Student: How does an antibody grip a site that mixes greasy side chains, charges and a small polar loop? My target is an alphaproteobacterial oxidoreductase, probably involved in sulfite reduction.

Target: MGFQATLRADTSAAAPAPAQTDKGTRPMTIIVRDDGFHADDRTDFLDLASDTDPATLDPATTQPIRIAFPSSADGRGFSLARLLRLRGYTGRLRAQGHVLADQYAMARRCGFDEVEIDDTLAARQPEDQWLFRADWKAQNYQSLLRGA

Starting Fv: VH: EVQLQESGPSLVKPSQTLSLTCSVTGDSITSTNWSWIRKFPGNKLEYMGYIDYDGSTGYHPSLKSRISITRDTSKNQYYLQLNSVTTEDTATYYCARHLLKYWGQGTSVTVSS VL: DIVLTQSPATLSVTPGDSVSLSCRASQSVYFMLHWYQQKSHESPRLLIKYATERLSGIPSRFSGSGSGTDFTLSINSVETEDFGMYFCQQSFTTTRTFGGGTKLEIK

The two are predicted to dock like this:
Amino acid sequence: MGFQATLRADTSAAAPAPAQTDKGTRPMTIIVRDDGFHADDRTDFLDLASDTDPATLDPATTQPIRIAFPSSADGRGFSLARLLRLRGYTGRLRAQGHVLADQYAMARRCGFDEVEIDDTLAARQPEDQWLFRADWKAQNYQSLLRGA
Amino acid sequence: EVQLQESGPSLVKPSQTLSLTCSVTGDSITSTNWSWIRKFPGNKLEYMGYIDYDGSTGYHPSLKSRISITRDTSKNQYYLQLNSVTTEDTATYYCARHLLKYWGQGTSVTVSS
Amino acid sequence: DIVLTQSPATLSVTPGDSVSLSCRASQSVYFMLHWYQQKSHESPRLLIKYATERLSGIPSRFSGSGSGTDFTLSINSVETEDFGMYFCQQSFTTTRTFGGGTKLEIK
């Protein structure tokens, strides 16, 4: 077995069972927050592609929003999140896909509450790499400027 | 300590294929995103493309018809192939790790008859 | 195909001068803009990421500012070791592009 992760139960819902069956069919989804890895709560998200036209954003929606990251080289999802928050969106915002541990602090500073990855990435970037970057508020120049 | 080193031919003839290797130590090529960048005479930089941790790739549109980036995870290496080169492909070629903090030393390639 | 235009192309200064290098993007890249230094016969060195975040080990005389389309790299009191090429680079789109560079040279 090449991958083992300790998952925290989601405090907002009963913890989903980890992938416990024969699972050659799909990787397990892992949610990353400031305190580490969590099981996916299977929320119904409004899904946005990274190339979503910013003019079509609806910051008044009450739906949770999930923004896809099709490549770790694609920065557009970070800007969509920032725009949503600047335009008043207060809902739950998730980054999903190719988001590396060294991008976690940036994702938080842009307004994402959490990052969704698969267990293949989690095996290559274990929980401690993400926790190392969870101190995103201390290094957020934009937050300091606005708080003044 | 992460180190990257480019290797390959220094001279390639027009219409041929340029093939370069990036050897990585101190990190796994399956842990992050890896890039190829080139610097032309006159100090202009061009981002050529990347290979992501899962093997997926992305390429600069101007190169898309003739570029390929691949890897061999068992050797911890990734590769650049540039087909149908012209003298305008003469450049120093760099490999680099995500956010382009770690770079190789660069390898000079001349395309000439 | 986001074009980054750096100006000036060459900046001739005396050590101790304070300078500003400009990078202008053809469309908004928000804060996804980075600054590199490249000295002769060396690989590029990342100085500032995400417009304003100085990397560990980079002297405090370097600072970045701006957002959207207009960005500035400032060097307060240039030292002899600072001479070389400076490039901006955007990571907003996967077709990451570099600016044309500014050469900082001794007057």

Tutor: It must cover nonpolar groups such as F78, L100 and M106 while offering partners to the S71–D74 loop and to charges such as D102, R109 and R124. Target residues have no prefix, H: and L: mark the binder's heavy and light chains, and numbering is sequential along each. Every structure and outcome here is a computed prediction, unverified by measurement.

Student: With the starting design as the baseline, how would you rate H:N33T+L:Y50I?

Tutor: Very harmful, most likely. In the baseline, H:N33 hydrogen-bonds to S72 and L:Y50 rests against M106. The variant has no reliable pose, so its contacts are unknown. Isoleucine may be a poor substitute for a flat ring against methionine, but either mutation could be responsible.

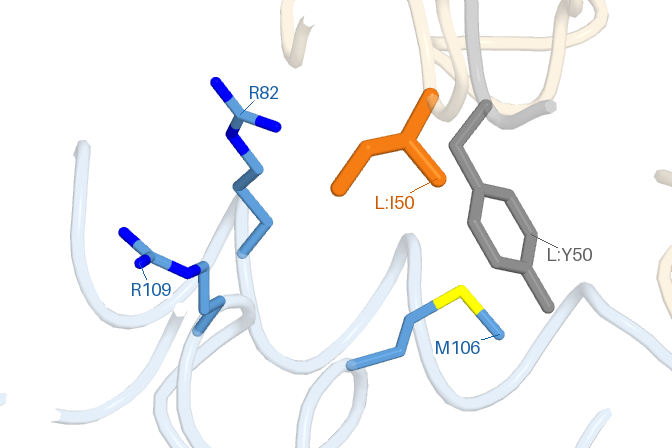
L:Y50I near R82, M106 and R109, with the old side chain gray, the new one orange and target residues blue. Throughout, dashed lines are the polar contacts of just the one model drawn; some don't hold up in repeat predictions, and the text doesn't count them.

Student: Would you keep H:T30A+H:Y53R or drop it?

Tutor: Drop it; predicted binding suffers badly, and the binder cannot be placed with confidence. Alanine removes the hydroxyl that bonds H:T30 to R124. Arginine brings a charge where H:Y53 covers H98, L100 and L121, a largely nonpolar patch. Both are plausible costs.

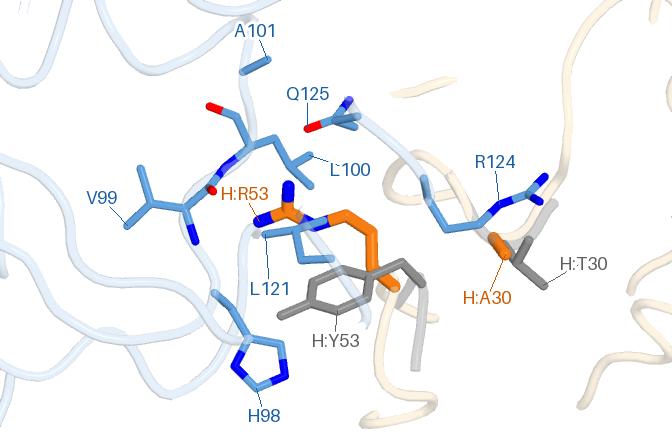
H:T30A+H:Y53R laid onto the baseline's pose, near H98, L100, L121 and R124.

Student: How does H:Y50K+L:T52F change binding?

Tutor: It sharply erodes predicted binding, leaving the pose uncertain. H:Y50 bonds to S71 and lies against A73, a double job that flexible, charged lysine probably does poorly. L:T52 only grazes Y141, though a bulky ring there could cause trouble of its own.

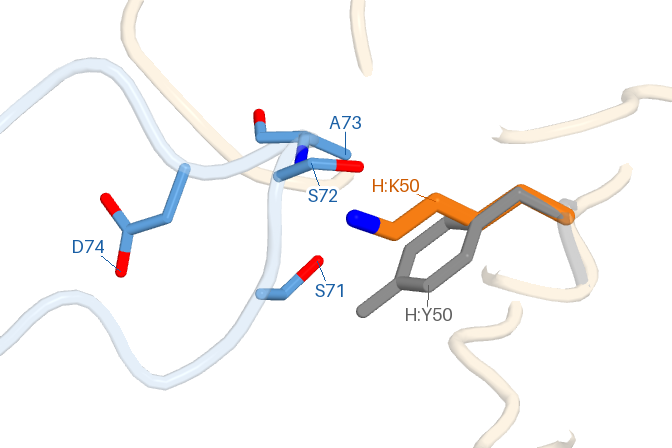
H:Y50K laid onto the baseline's pose, beside S71, S72, A73 and D74.

Student: H:S56Y+L:F31L, good idea or bad?

Tutor: Bad idea; expected affinity drops steeply, with no dependable pose. L:F31 sits against M106 and C110, and aromatic rings pair well with sulfur-containing side chains. Leucine keeps only the greasiness. Meanwhile, tyrosine adds considerable bulk where H:S56 just brushes H98.

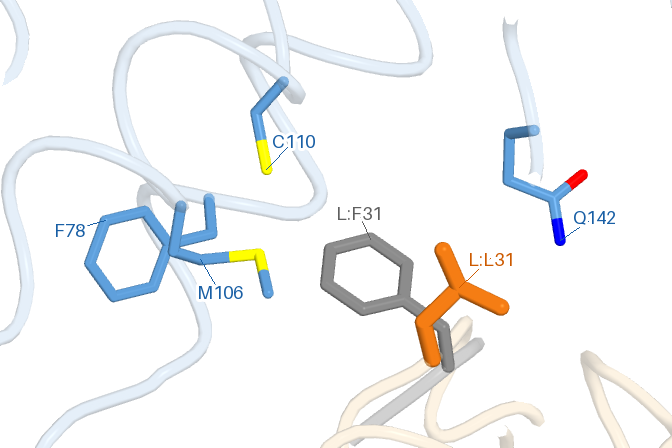
L:F31L laid onto the baseline's pose, near F78, M106 and C110.

Student: Does H:N33E+L:F92D help or harm?

Tutor: Neither, really, in the prediction, so the baseline stays. H:E33 trades the hydrogen bond to S72 for one to the A73 backbone and nestles against both residues. L:D92 retains the main-chain bonds to G75 and R76, still leans on R76, and hydrogen-bonds to S79 where the ring used to pack. These exchanges may roughly balance.

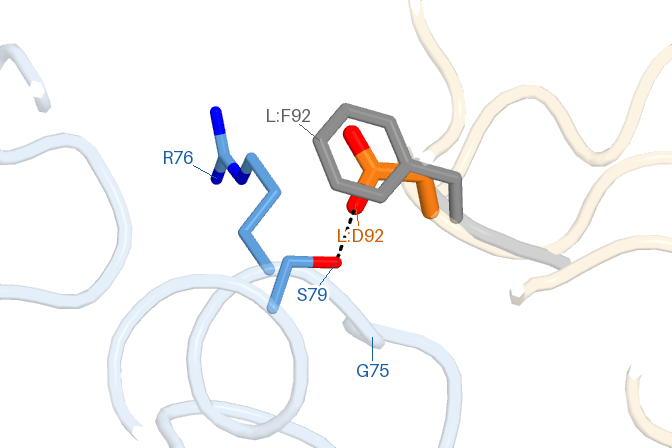
L:F92D beside G75, R76 and S79.

Student: Is H:Y50S+H:Y53W a gain, a loss or a wash?

Tutor: A large predicted loss, without a trustworthy pose. Serine has a hydroxyl, but is probably too short to reach S71 and cover A73 as H:Y50 does. Tryptophan is aromatic, but may be too broad for the place H:Y53 occupies on H98, L100 and L121.

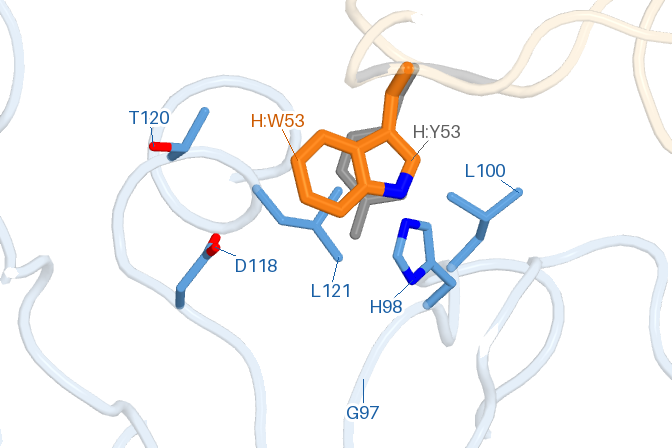
H:Y53W laid onto the baseline's pose, near H98, L100 and L121.

Student: What is your rating of H:T30R+H:S56M?

Tutor: Strongly harmful, most likely. No convincing pose emerges. Replacing H:T30 gives up its bond to R124 and puts one positive charge near another, while methionine enlarges the small H:S56 beside H98. Each position has now appeared in two poor variants, though never alone.

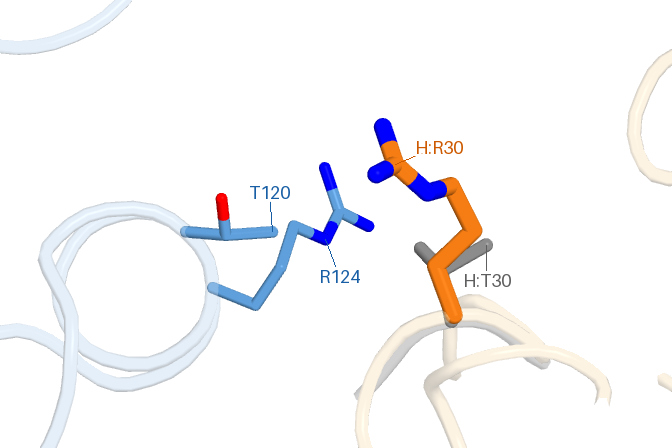
H:T30R laid onto the baseline's pose, near T120 and R124.

Student: Should I keep L:F92Y+L:R96Y?

Tutor: Keep it; predicted binding improves, and this becomes the baseline. L:Y92 preserves the phenylalanine's backbone bonds to G75 and R76 and its packing on R76 and S79. L:R96 merely rested against A73, whereas L:Y96 also hydrogen-bonds to its backbone. That added bond is a plausible explanation, although the two mutations arrive together.

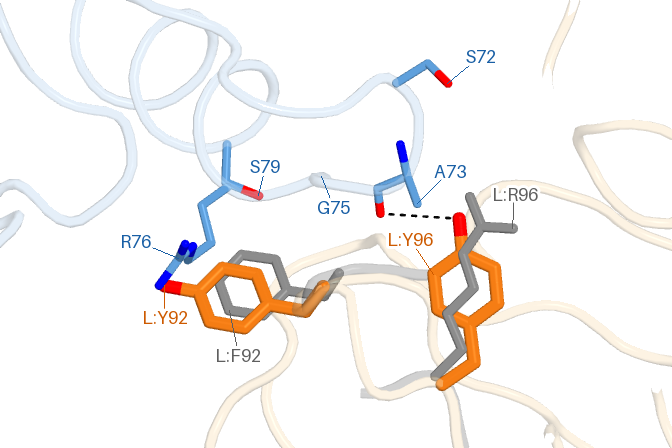
L:F92Y+L:R96Y around S72, A73, G75, R76 and S79.

Student: What does H:S31L+L:Y96R do to binding?

Tutor: It weakens modelled binding greatly. H:L31 keeps the serine's main-chain bond to Q125 and adds packing against R124 and Q125. Arginine, back at L:96, touches A73 without bonding to its backbone, and H:H98 loses a bond to Q103. The extra packing evidently doesn't compensate, and the leucine may itself be a liability.

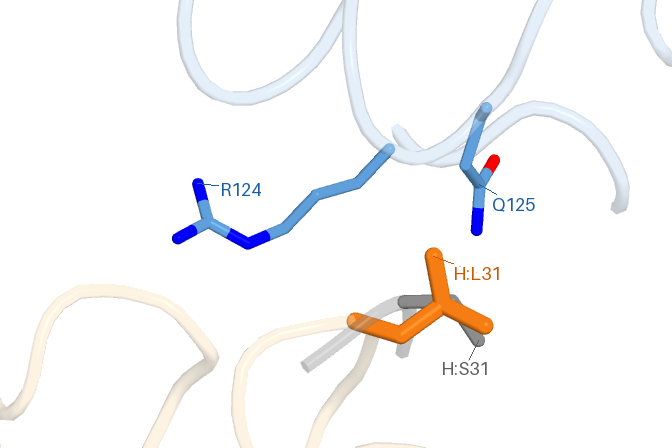
H:S31L beside R124 and Q125.

Student: Is L:F31Y+L:Y96P a good idea?

Tutor: No; predicted affinity falls. L:F31 lies against R82 and C110 in this baseline, but L:Y31 only skims M106, perhaps because its hydroxyl fits poorly. Proline at L:96 gives up both the bond and the packing with A73, and L:T94 loses its hold on A73 too.

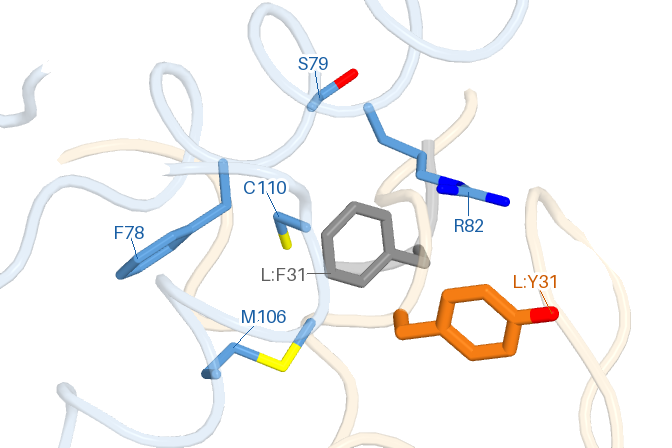
L:F31Y among F78, R82, M106 and C110.

Student: Tell me plainly whether H:T32N+H:N33L helps.

Tutor: It helps, by the prediction, and both mutations join the baseline. H:T32 hardly reached L100, while H:N32 hydrogen-bonds to D102, an amide suiting a carboxylate. H:L33 surrenders the bond to S72 but packs against S72 and A73. H:H98 leaves L100 and Q103 and bonds to the S72 backbone. The loop thus seems to gain nonpolar cover while keeping polar partners, though neither mutation can claim sole credit.

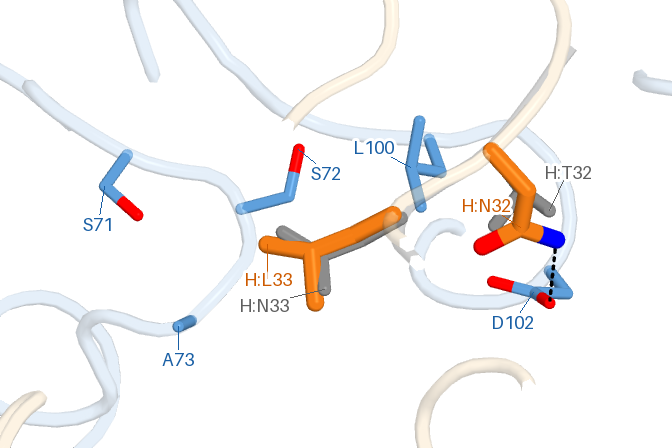
H:T32N+H:N33L near S72, A73, L100 and D102.

Student: Quick check on L:M32F+L:Y92S: gain, loss or wash?

Tutor: A predicted loss. L:M32 touches G75 and F78, while L:F32 spreads across F78, S79, M106 and C110. L:Y30 gains contact with R82 and L86, and H:H98 bonds to Q103 again. But L:S92 exchanges the tyrosine's packing and backbone bonds to G75 and R76 for a backbone bond to S79. L:S91 also lets go of G75, L:F31 of F78 and L:T94 of A73. I infer that the new contacts cannot replace that main-chain grip.

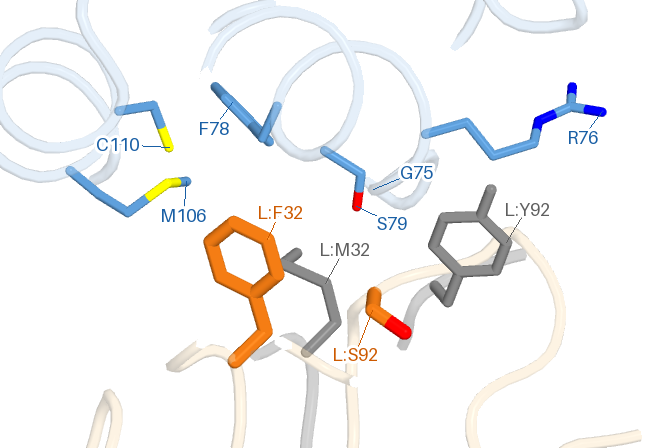
L:M32F+L:Y92S near G75, R76, F78, S79, M106 and C110.

Student: How do you rate H:S28A+H:H98Y?

Tutor: Neutral, most likely, so the baseline stands. Neither serine nor alanine at H:28 makes lasting contact. H:Y98 gives up the histidine's bond to the S72 backbone, instead lying against L100 and Q103 and bonding to Q103. It looks like an even trade.

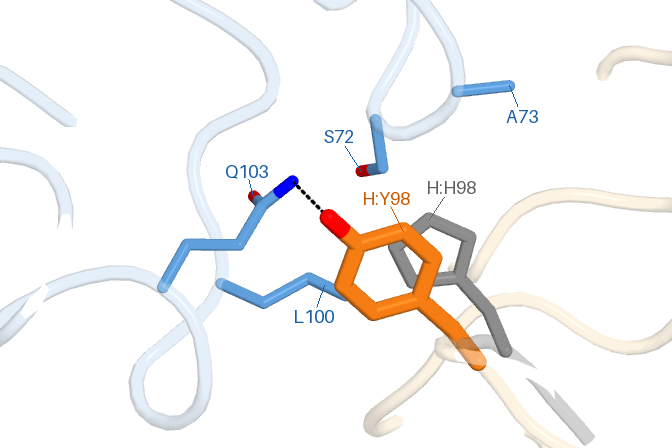
H:H98Y near S72, A73, L100 and Q103.

Student: Keep or drop H:Y50L+L:F31T?

Tutor: Drop it; computed binding suffers severely and the pose is unresolved. Leucine cannot make the H:Y50 hydrogen bond to S71. Small, polar threonine is unlikely to span F78, R82, M106 and C110 as L:F31 now does. Two well-engaged rings disappear at once.

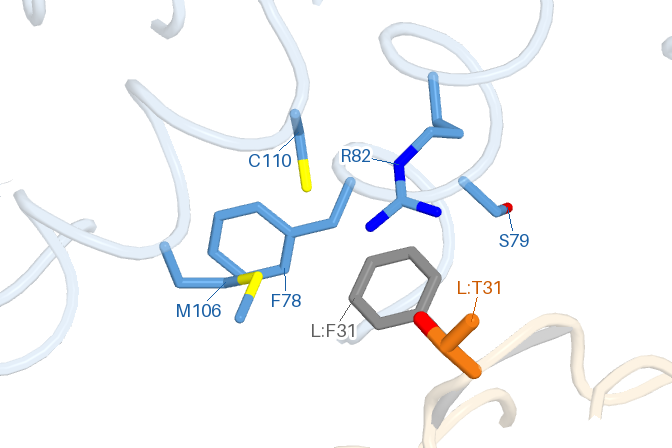
L:F31T laid onto the baseline's pose, among F78, R82, M106 and C110.

Student: What does L:Y50K+L:T52R do?

Tutor: It undermines predicted binding heavily, with no credible pose. Lysine removes the L:Y50 ring from M106, and arginine replaces a threonine that has no stable contact. Both add positive charge near R109, which forms a salt bridge with L:E53, so repulsion may contribute.

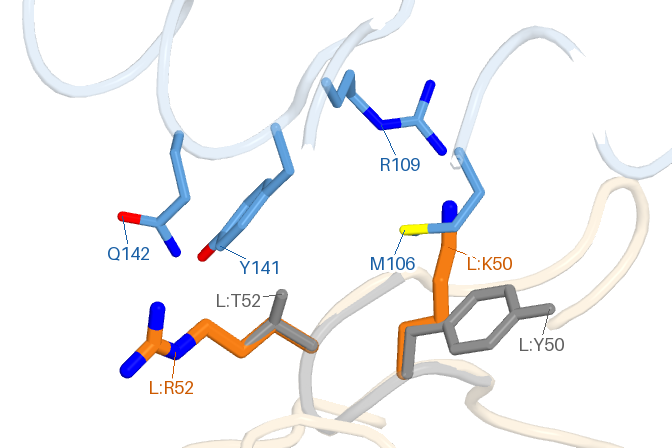
L:Y50K+L:T52R laid onto the baseline's pose, near M106, R109 and Y141.

Student: And L:Y50M+L:Y92W, good or bad?

Tutor: Bad; expected affinity drops a long way. L:M50 still touches M106, and L:W92 still lies against R76 and S79, but its backbone bonds to G75 and R76 are gone. L:Y30 also slips off S79, and L:F31 off F78 and M106. The larger ring may displace the light chain, though the methionine could share the blame.

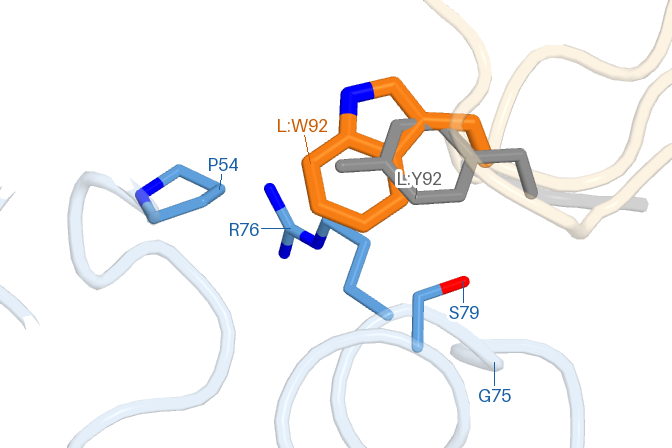
L:Y92W near P54, G75, R76 and S79.

Student: Which design comes out best overall?

Tutor: The one carrying H:T32N+H:N33L+L:F92Y+L:R96Y. It is predicted to bind far better than the start, with a confidently modelled interface.

Final Fv: VH: EVQLQESGPSLVKPSQTLSLTCSVTGDSITSNLWSWIRKFPGNKLEYMGYIDYDGSTGYHPSLKSRISITRDTSKNQYYLQLNSVTTEDTATYYCARHLLKYWGQGTSVTVSS VL: DIVLTQSPATLSVTPGDSVSLSCRASQSVYFMLHWYQQKSHESPRLLIKYATERLSGIPSRFSGSGSGTDFTLSINSVETEDFGMYFCQQSYTTTYTFGGGTKLEIK

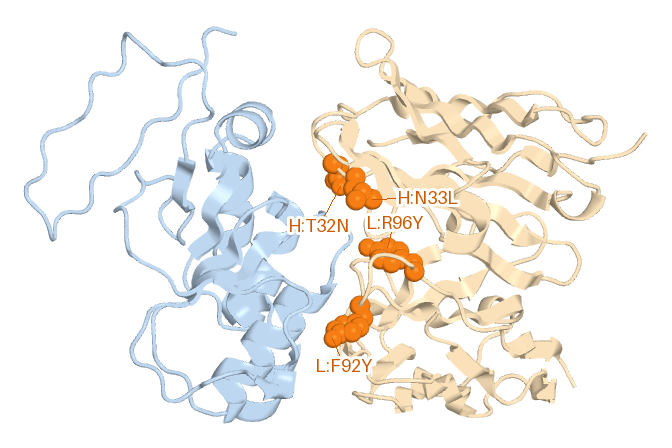
The whole final complex, with the target pale blue, the binder pale orange and side chains that differ from the start as orange spheres.

Student: So what does this target want from a binder?

Tutor: The predictions favor a close grip on S71 through R76. That means tyrosines at H:50 and L:96, each combining packing with a hydrogen bond, H:D52 bonding to S72, and H:L33 covering S72 and A73. At L:92, the backbone bonds to G75 and R76 seem to matter more than aromaticity: phenylalanine, tyrosine and aspartate keep them, while the serine and tryptophan variants lose them and fare worse.

On the nonpolar patches, they favor rings of the existing size: L:F31 across F78, M106 and C110, L:Y50 on M106, and H:Y53 on H98, L100 and L121. Charged target residues get matching partners, with H:N32 at D102, H:T30 at R124 and L:E53 at R109. H:28 and H:98 appear more forgiving.

They argue against replacing those rings, adding positive charge near R109 or R124, enlarging H:S56, or buying extra packing at the cost of backbone bonds. Because every variant changes two positions, each single-residue preference remains an inference.